The target is an Lrp/AsnC ligand binding domain-containing protein from Paracoccus.

Target sequence: MRPVFVQFRCTPGKTYEVADAIYDREVVSELYSTSGEYDLLAKVYVPEDEDVGHYLSERLFDIPGINRTLTTMTFRAF

Starting antibody Fv, numbered sequentially along each chain: VH: EVQLVESGGGLVQPGGSLRLSCAASGFSYPVLTMHWVRQAPGKGLEWVGWIPFVDGETDYADSVKGRFTISADTSKNTAYLQMNSLRAEDTAVYYCARLSVTNSYWGQGTLVTVSS VL: DIQMTQSPSSLSASVGDRVTITCRASQDIDDYLAWYQQKPGKAPKLLIYSADRLQSGVPSRFSGSGSGTDFTLTISSLQPEDFATYYCQQYDSLPWTFGQGTKVEIK

The two are predicted to dock like this:
Amino acid sequence: MRPVFVQFRCTPGKTYEVADAIYDREVVSELYSTSGEYDLLAKVYVPEDEDVGHYLSERLFDIPGINRTLTTMTFRAF
Amino acid sequence: EVQLVESGGGLVQPGGSLRLSCAASGFSYPVLTMHWVRQAPGKGLEWVGWIPFVDGETDYADSVKGRFTISADTSKNTAYLQMNSLRAEDTAVYYCARLSVTNSYWGQGTLVTVSS
Amino acid sequence: DIQMTQSPSSLSASVGDRVTITCRASQDIDDYLAWYQQKPGKAPKLLIYSADRLQSGVPSRFSGSGSGTDFTLTISSLQPEDFATYYCQQYDSLPWTFGQGTKVEIK
Repeated sequence: MRPVFVQFRCTPGKTYEVADAIYDREVVSELYSTSGEYDLLAKVYVPEDEDVGHYLSERLFDIPGINRTLTTMTFRAF
Repeated sequence: EVQLVESGGGLVQPGGSLRLSCAASGFSYPVLTMHWVRQAPGKGLEWVGWIPFVDGETDYADSVKGRFTISADTSKNTAYLQMNSLRAEDTAVYYCARLSVTNSYWGQGTLVTVSS
Repeated sequence: DIQMTQSPSSLSASVGDRVTITCRASQDIDDYLAWYQQKPGKAPKLLIYSADRLQSGVPSRFSGSGSGTDFTLTISSLQPEDFATYYCQQYDSLPWTFGQGTKVEIK
């Protein structure tokens, strides 16, 4: 399992409902509200044998009210 | 299993008060919002109000503003509906519900009867 | 407030019939529209979210369509367990509102 960070930009006024739906998918380990261009930041553990883009797309990116995402891959923890 | 359980319904006189509770259990993750929806006997569904647990910025239907207050105890995953100045038209089954953009969870409902 | 108007208020149908229920919003709600089924003495059950997306476990004879202000729920072949009251609900903006309901009865 490797950690991946995903930021979500939500439709204005829908952030809480989108966050509830993200939690319902039971794939995020941590979820935060954030300031700036994105509204939510998630930490997701992805199996080593999975394609990260496909894994996230199947489980998270079809949630209504997500307008934009930014996925940050990680290489090594310090 | 995910469950929402309402409690606190009963018979109350006009002008009285009643407090309903909605306990959420079986979620393996935080519950972020809770809604109250009521249904008068033989009538349709009416949204009453909601609370986002993080900031507590409640909102209400016009029919109950100033009389009803929603609060939460996030440590217990429990929302409350405080109903004051009750009237006969408030007679209904009261549901709590968790409504996300892709799913809904409803309690079984608790009956509130406002009658002399 | 966004008013939701359902049509018809009630209908009678036979098993196997195609049933269509409409819902009109008083302003554009994009696709933030849900359909619920409710049987007597039970809580509502979500059938459709985002106007046309079928909830998990709901039979494929149910379908939804529409966007903006005009929405339709269709049951392609009515079954005995489908006799219930159906509600549309907008979740575009607070306060969230329901249609008045459509009762589907056995003919």

Every structure and effect described here is predicted, and none comes from a binding measurement.

## Step 1: light-chain W96Y

Light-chain W96Y, in CDR-L3, gives a better predicted binder and becomes the current lead. Tryptophan rests against target E17, and tyrosine keeps that contact while adding a hydrogen bond. The heavy chain gains contacts too: W50 with target E17, D55 with target Y16, and a backbone hydrogen bond from T33 to target D20. The smaller side chain may let both chains settle more closely against the target helix.

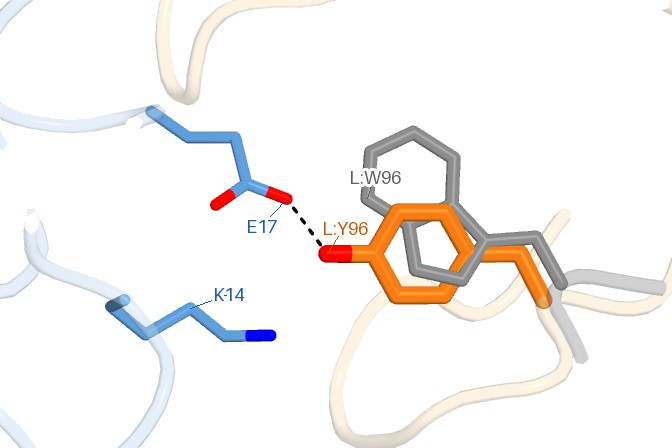
Light-chain W96Y beside target K14 and E17, with the old side chain gray, the new one orange and target residues blue. The close-ups each come from a single predicted structure, whose polar contacts are dashed; only those that persist from model to model count as bonds in the text.

## Step 2: heavy-chain L32T

The calculation disfavors heavy-chain L32T, in CDR-H1. Leucine lies against target A19, D20 and Y23. Threonine adds a hydrogen bond to D20 but loses the packing against A19 and D20, and heavy-chain T33 loses its backbone bond to D20. Leucine's shape and nonpolar reach seem to be worth more than the extra polar contact, and it stays.

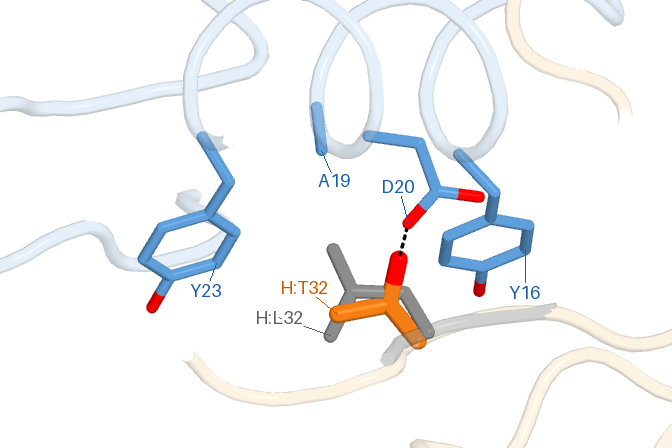
Heavy-chain L32T with target Y16, A19, D20 and Y23.

## Step 3: heavy-chain Y29F

With heavy-chain Y29F, also in CDR-H1, the design is less likely to bind, by the model. Phenylalanine still touches target Y23, D24 and E26, but it lacks the hydroxyl that lets tyrosine hydrogen-bond to D24. Since the ring contacts survive, that bond probably accounts for the difference. Tyrosine is kept.

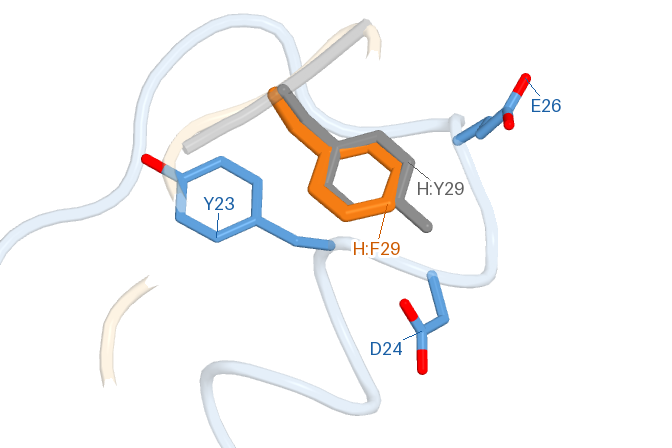
Heavy-chain Y29F with target Y23, D24 and E26.

## Step 4: heavy-chain S100K

Heavy-chain S100K, in CDR-H3, makes a much poorer predicted binder and is dropped. Serine sits against target D20 and A21 and hydrogen-bonds to D24. Lysine might seem to suit these acidic neighbors, yet the model cannot place the variant reliably. A long side chain probably has no room so close to the helix.

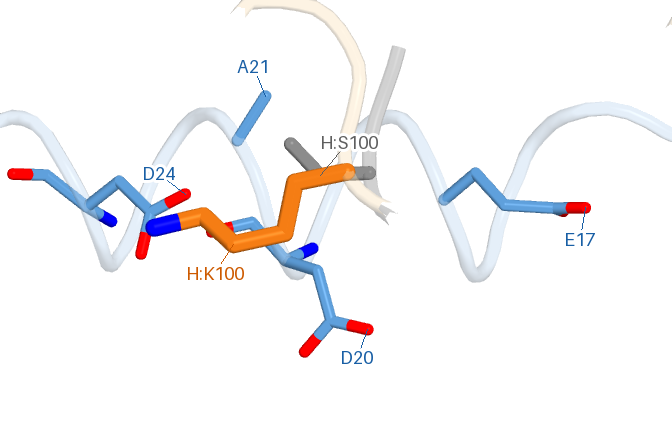
Heavy-chain S100K laid onto the earlier design's pose, with target E17, D20, A21 and D24.

## Step 5: light-chain S93N

Light-chain S93N, in CDR-L3, leaves predicted binding about the same. Both serine and asparagine only graze target K14, so exchanging one small polar residue for another has little to act on. The current lead keeps serine.

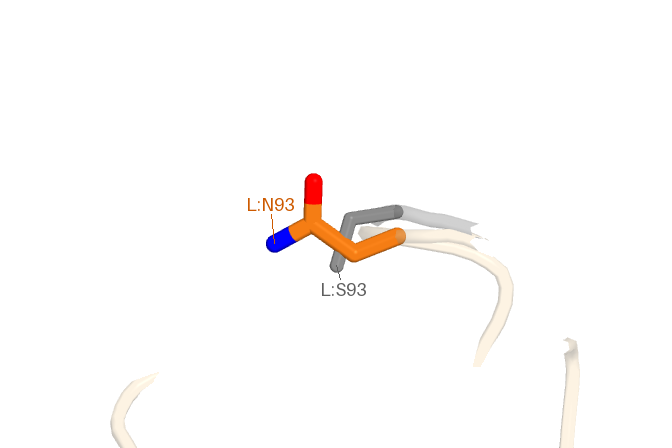
Light-chain S93N, with no target residue close enough to be drawn.

## Step 6: heavy-chain D55T

The calculation is indifferent to heavy-chain D55T, in CDR-H2, which is not carried forward. Aspartate both touches target Y16 and hydrogen-bonds to it, whereas threonine only touches it. Compare step 3: hydrogen bonds differ in value, and this one appears dispensable.

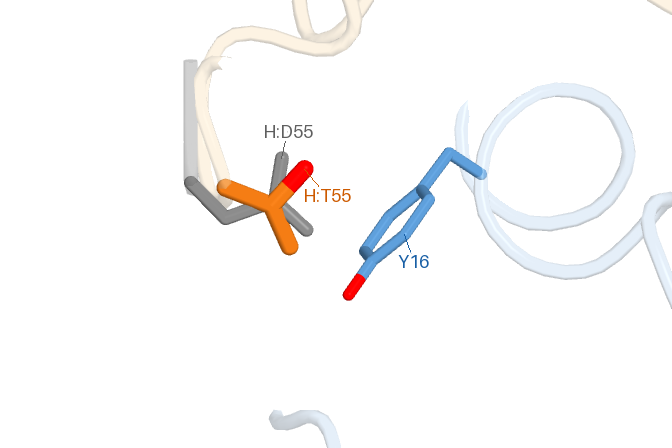
Heavy-chain D55T with target Y16.

## Step 7: heavy-chain L32P

Heavy-chain L32P is strongly disfavored by the calculation and is discarded. Leucine supplies packing against target A19, D20 and Y23 and a backbone hydrogen bond to D20; with proline, no dependable complex emerges. Proline lacks both leucine's reach and a backbone NH, and it restricts the loop's shape. Any of these could contribute.

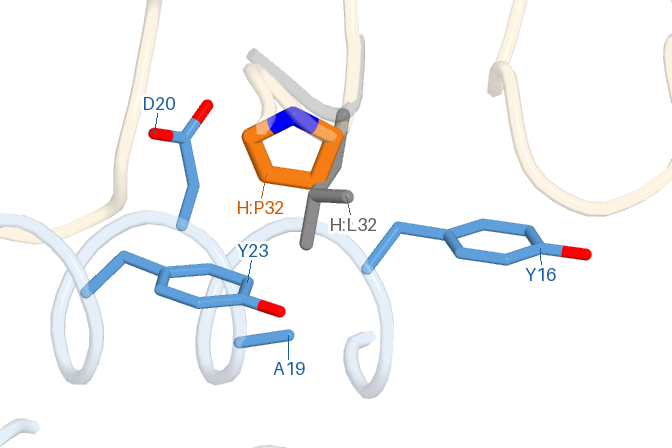
Heavy-chain L32P with target Y16, A19, D20 and Y23.

## Step 8: heavy-chain V101K

By the model, heavy-chain V101K, in CDR-H3, is far less likely to bind. Valine nestles among target E17, V18 and P64, where the helix meets a loop. The lysine variant has no well-defined binding position, which suggests that this site cannot take a longer, charged side chain, even with E17 nearby. Valine remains.

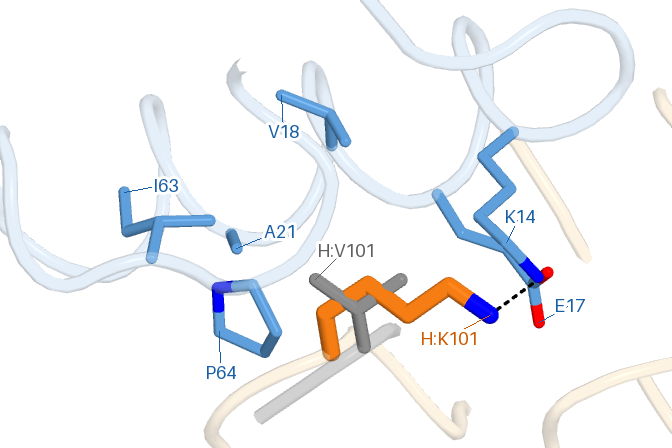
Heavy-chain V101K with target K14, E17, V18, A21, I63 and P64.

## Step 9: light-chain Y32W

Light-chain Y32W, in CDR-L1, is favored by the calculation and joins the current lead. Tyrosine contacts target T11 and K14 and hydrogen-bonds to T11. Tryptophan gives up that bond but extends the contact to P64 and G65, while heavy-chain V101 gains a backbone-to-backbone hydrogen bond with target E17. The broader ring plausibly helps by spanning two target loops, where proline and glycine offer surface for a flat side chain.

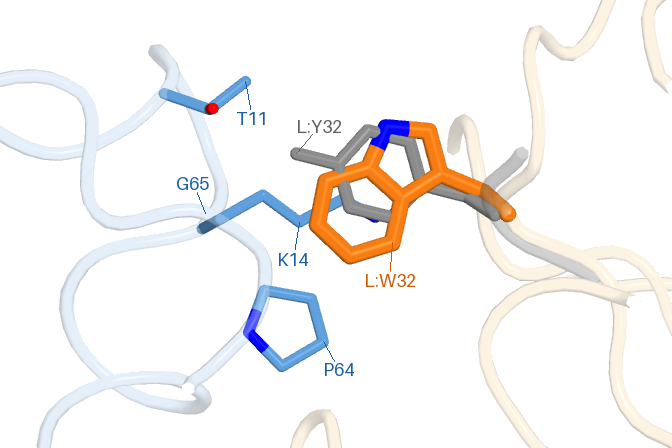
Light-chain Y32W with target T11, K14, P64 and G65.

## Step 10: heavy-chain T102D

A better predicted binder results from heavy-chain T102D, in CDR-H3, and the edit is carried forward. Threonine touches target A21 and P64. Aspartate keeps the P64 contact, loses A21 and forms a salt bridge with target R25. It also comes near the negative charge of target D24, but the attraction to arginine apparently outweighs that repulsion.

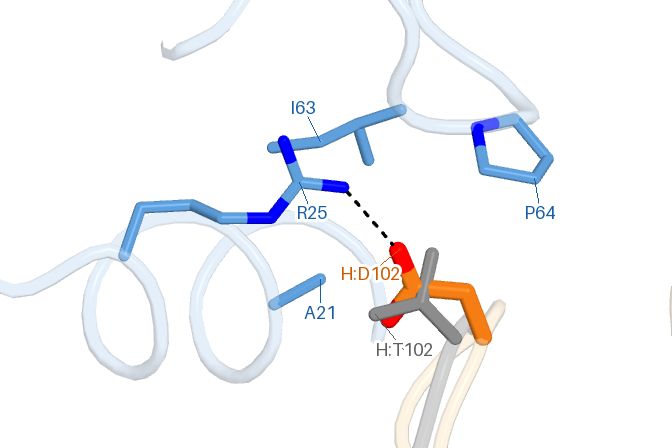
Heavy-chain T102D with target A21, R25, I63 and P64.

## Step 11: light-chain Y96N

Predicted binding is essentially unchanged by light-chain Y96N, and tyrosine stays. Tyrosine touches and hydrogen-bonds to target E17, whereas asparagine makes no consistent contact with the target. That bond is therefore hard to credit for the gain in step 1. Removing tryptophan's bulk would fit both results, although the intervening edits make the comparison indirect.

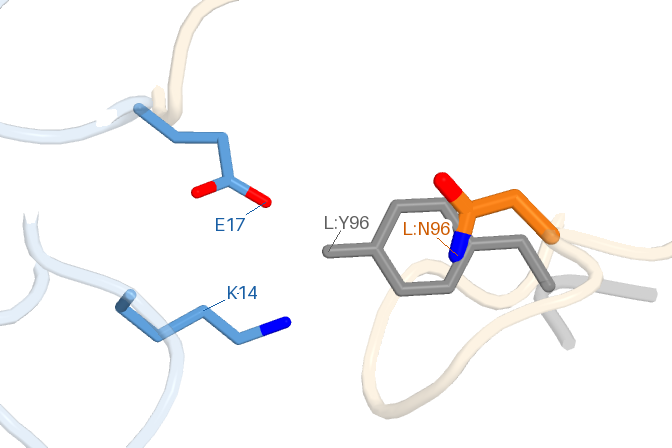
Light-chain Y96N with target K14 and E17.

## Step 12: heavy-chain V101I

Heavy-chain V101I yields a far poorer predicted binder and is set aside. Isoleucine keeps valine's contacts with target E17, V18 and P64, retains the backbone bond to E17 and also reaches K14. These contacts do not explain the loss. Taken with the lysine result, it suggests a tight size limit, exceeded by even one extra carbon.

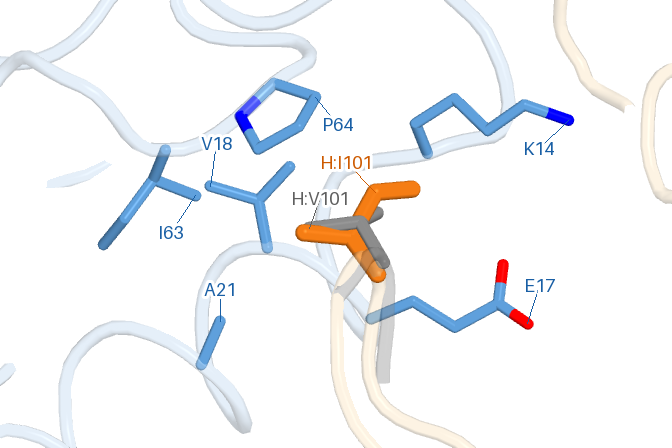
Heavy-chain V101I with target K14, E17, V18, A21, I63 and P64.

## Step 13: heavy-chain V54I

Heavy-chain V54I, in CDR-H2, is about as likely to bind as the current lead, by the model, and is not adopted. Either side chain leans against target Y16. The same substitution that is so costly at heavy-chain 101 is tolerated here, presumably because the extra carbon has room.

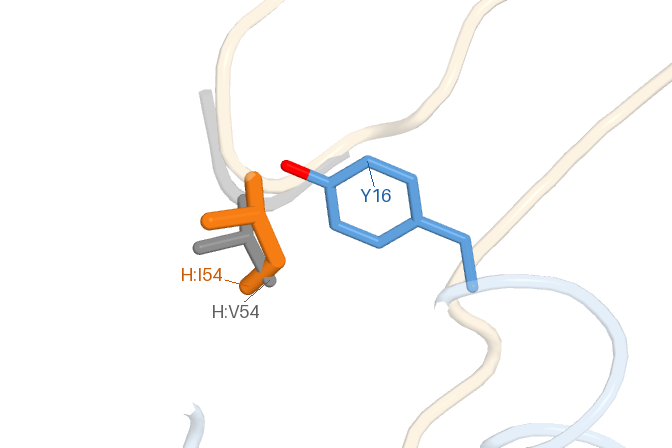
Heavy-chain V54I with target Y16.

## Step 14: light-chain W32D

Light-chain W32D is disfavored by the calculation, so tryptophan is retained. The ring covers target T11, K14, P64 and G65, while aspartate merely brushes K14 and forms no salt bridge with it. Across tryptophan, tyrosine and aspartate, broad coverage appears to matter more than a potentially complementary charge.

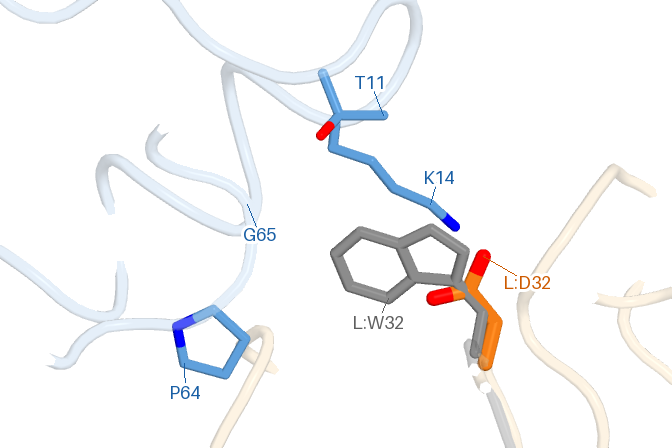
Light-chain W32D with target T11, K14, P64 and G65.

## Step 15: light-chain D92S

Light-chain D92S, in CDR-L3, makes no appreciable difference to predicted binding, and aspartate stays. Both residues hydrogen-bond to target K14 through their backbone. Because that bond does not use the binder's side chain, the negative charge is probably unnecessary.

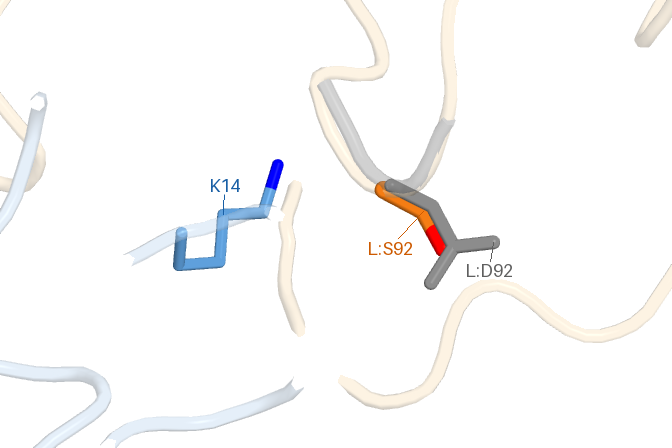
Light-chain D92S with target K14.

## Step 16: heavy-chain L32V

With heavy-chain L32V, the design is a much poorer predicted binder, and leucine is kept. The antibody adopts a different pose, in which valine touches target R25 in place of leucine's contacts with A19, D20 and Y23. Nonpolar character alone seems insufficient. Like threonine and proline, valine is shorter than leucine and may fail to seat CDR-H1 as well against the helix.

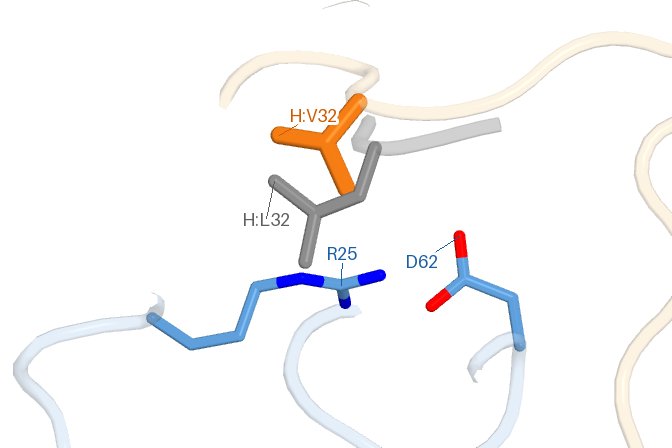
Heavy-chain L32V, with the old binder laid onto the new pose and target R25 and D62 drawn.

## What this target wants from a binder

The best design overall carries light-chain W96Y + Y32W and heavy-chain T102D. It is a far better predicted binder than the starting design, and its interface is modelled with confidence.

Final sequence: VH: EVQLVESGGGLVQPGGSLRLSCAASGFSYPVLTMHWVRQAPGKGLEWVGWIPFVDGETDYADSVKGRFTISADTSKNTAYLQMNSLRAEDTAVYYCARLSVDNSYWGQGTLVTVSS VL: DIQMTQSPSSLSASVGDRVTITCRASQDIDDWLAWYQQKPGKAPKLLIYSADRLQSGVPSRFSGSGSGTDFTLTISSLQPEDFATYYCQQYDSLPYTFGQGTKVEIK

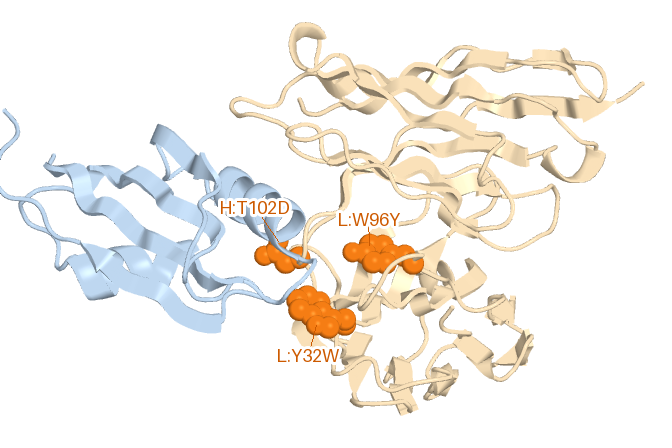
The whole final complex, with the target pale blue, the binder pale orange and side chains that differ from the start as orange spheres.

The predictions favor a close fit along the target helix from K14 to R25. In CDR-H1, they call for leucine at heavy-chain 32, against target A19, D20 and Y23, and tyrosine at heavy-chain 29, bonded to target D24. In CDR-H3, they favor a small serine at 100, valine at 101 among target E17, V18 and P64, and aspartate at 102 to pair with target R25. Heavy-chain R98 forms salt bridges with target D20 and D24, and heavy-chain T33 hydrogen-bonds to D20, but neither is varied, so their importance is untested.

On the light chain, the predictions favor a broad aromatic ring at 32, spanning target T11, K14, P64 and G65, and a residue smaller than tryptophan at 96. Heavy-chain 54 and 55 and light-chain 92 and 93 each tolerate the one substitution tried.

The predictions argue against shortening heavy-chain L32, removing the hydroxyl of heavy-chain Y29, enlarging heavy-chain S100 or V101, and trading the ring at light-chain 32 for a small acid. An opposite charge on the target is not enough reason to add a charged residue: in these models, it pays only where the side chain fits and reaches its partner.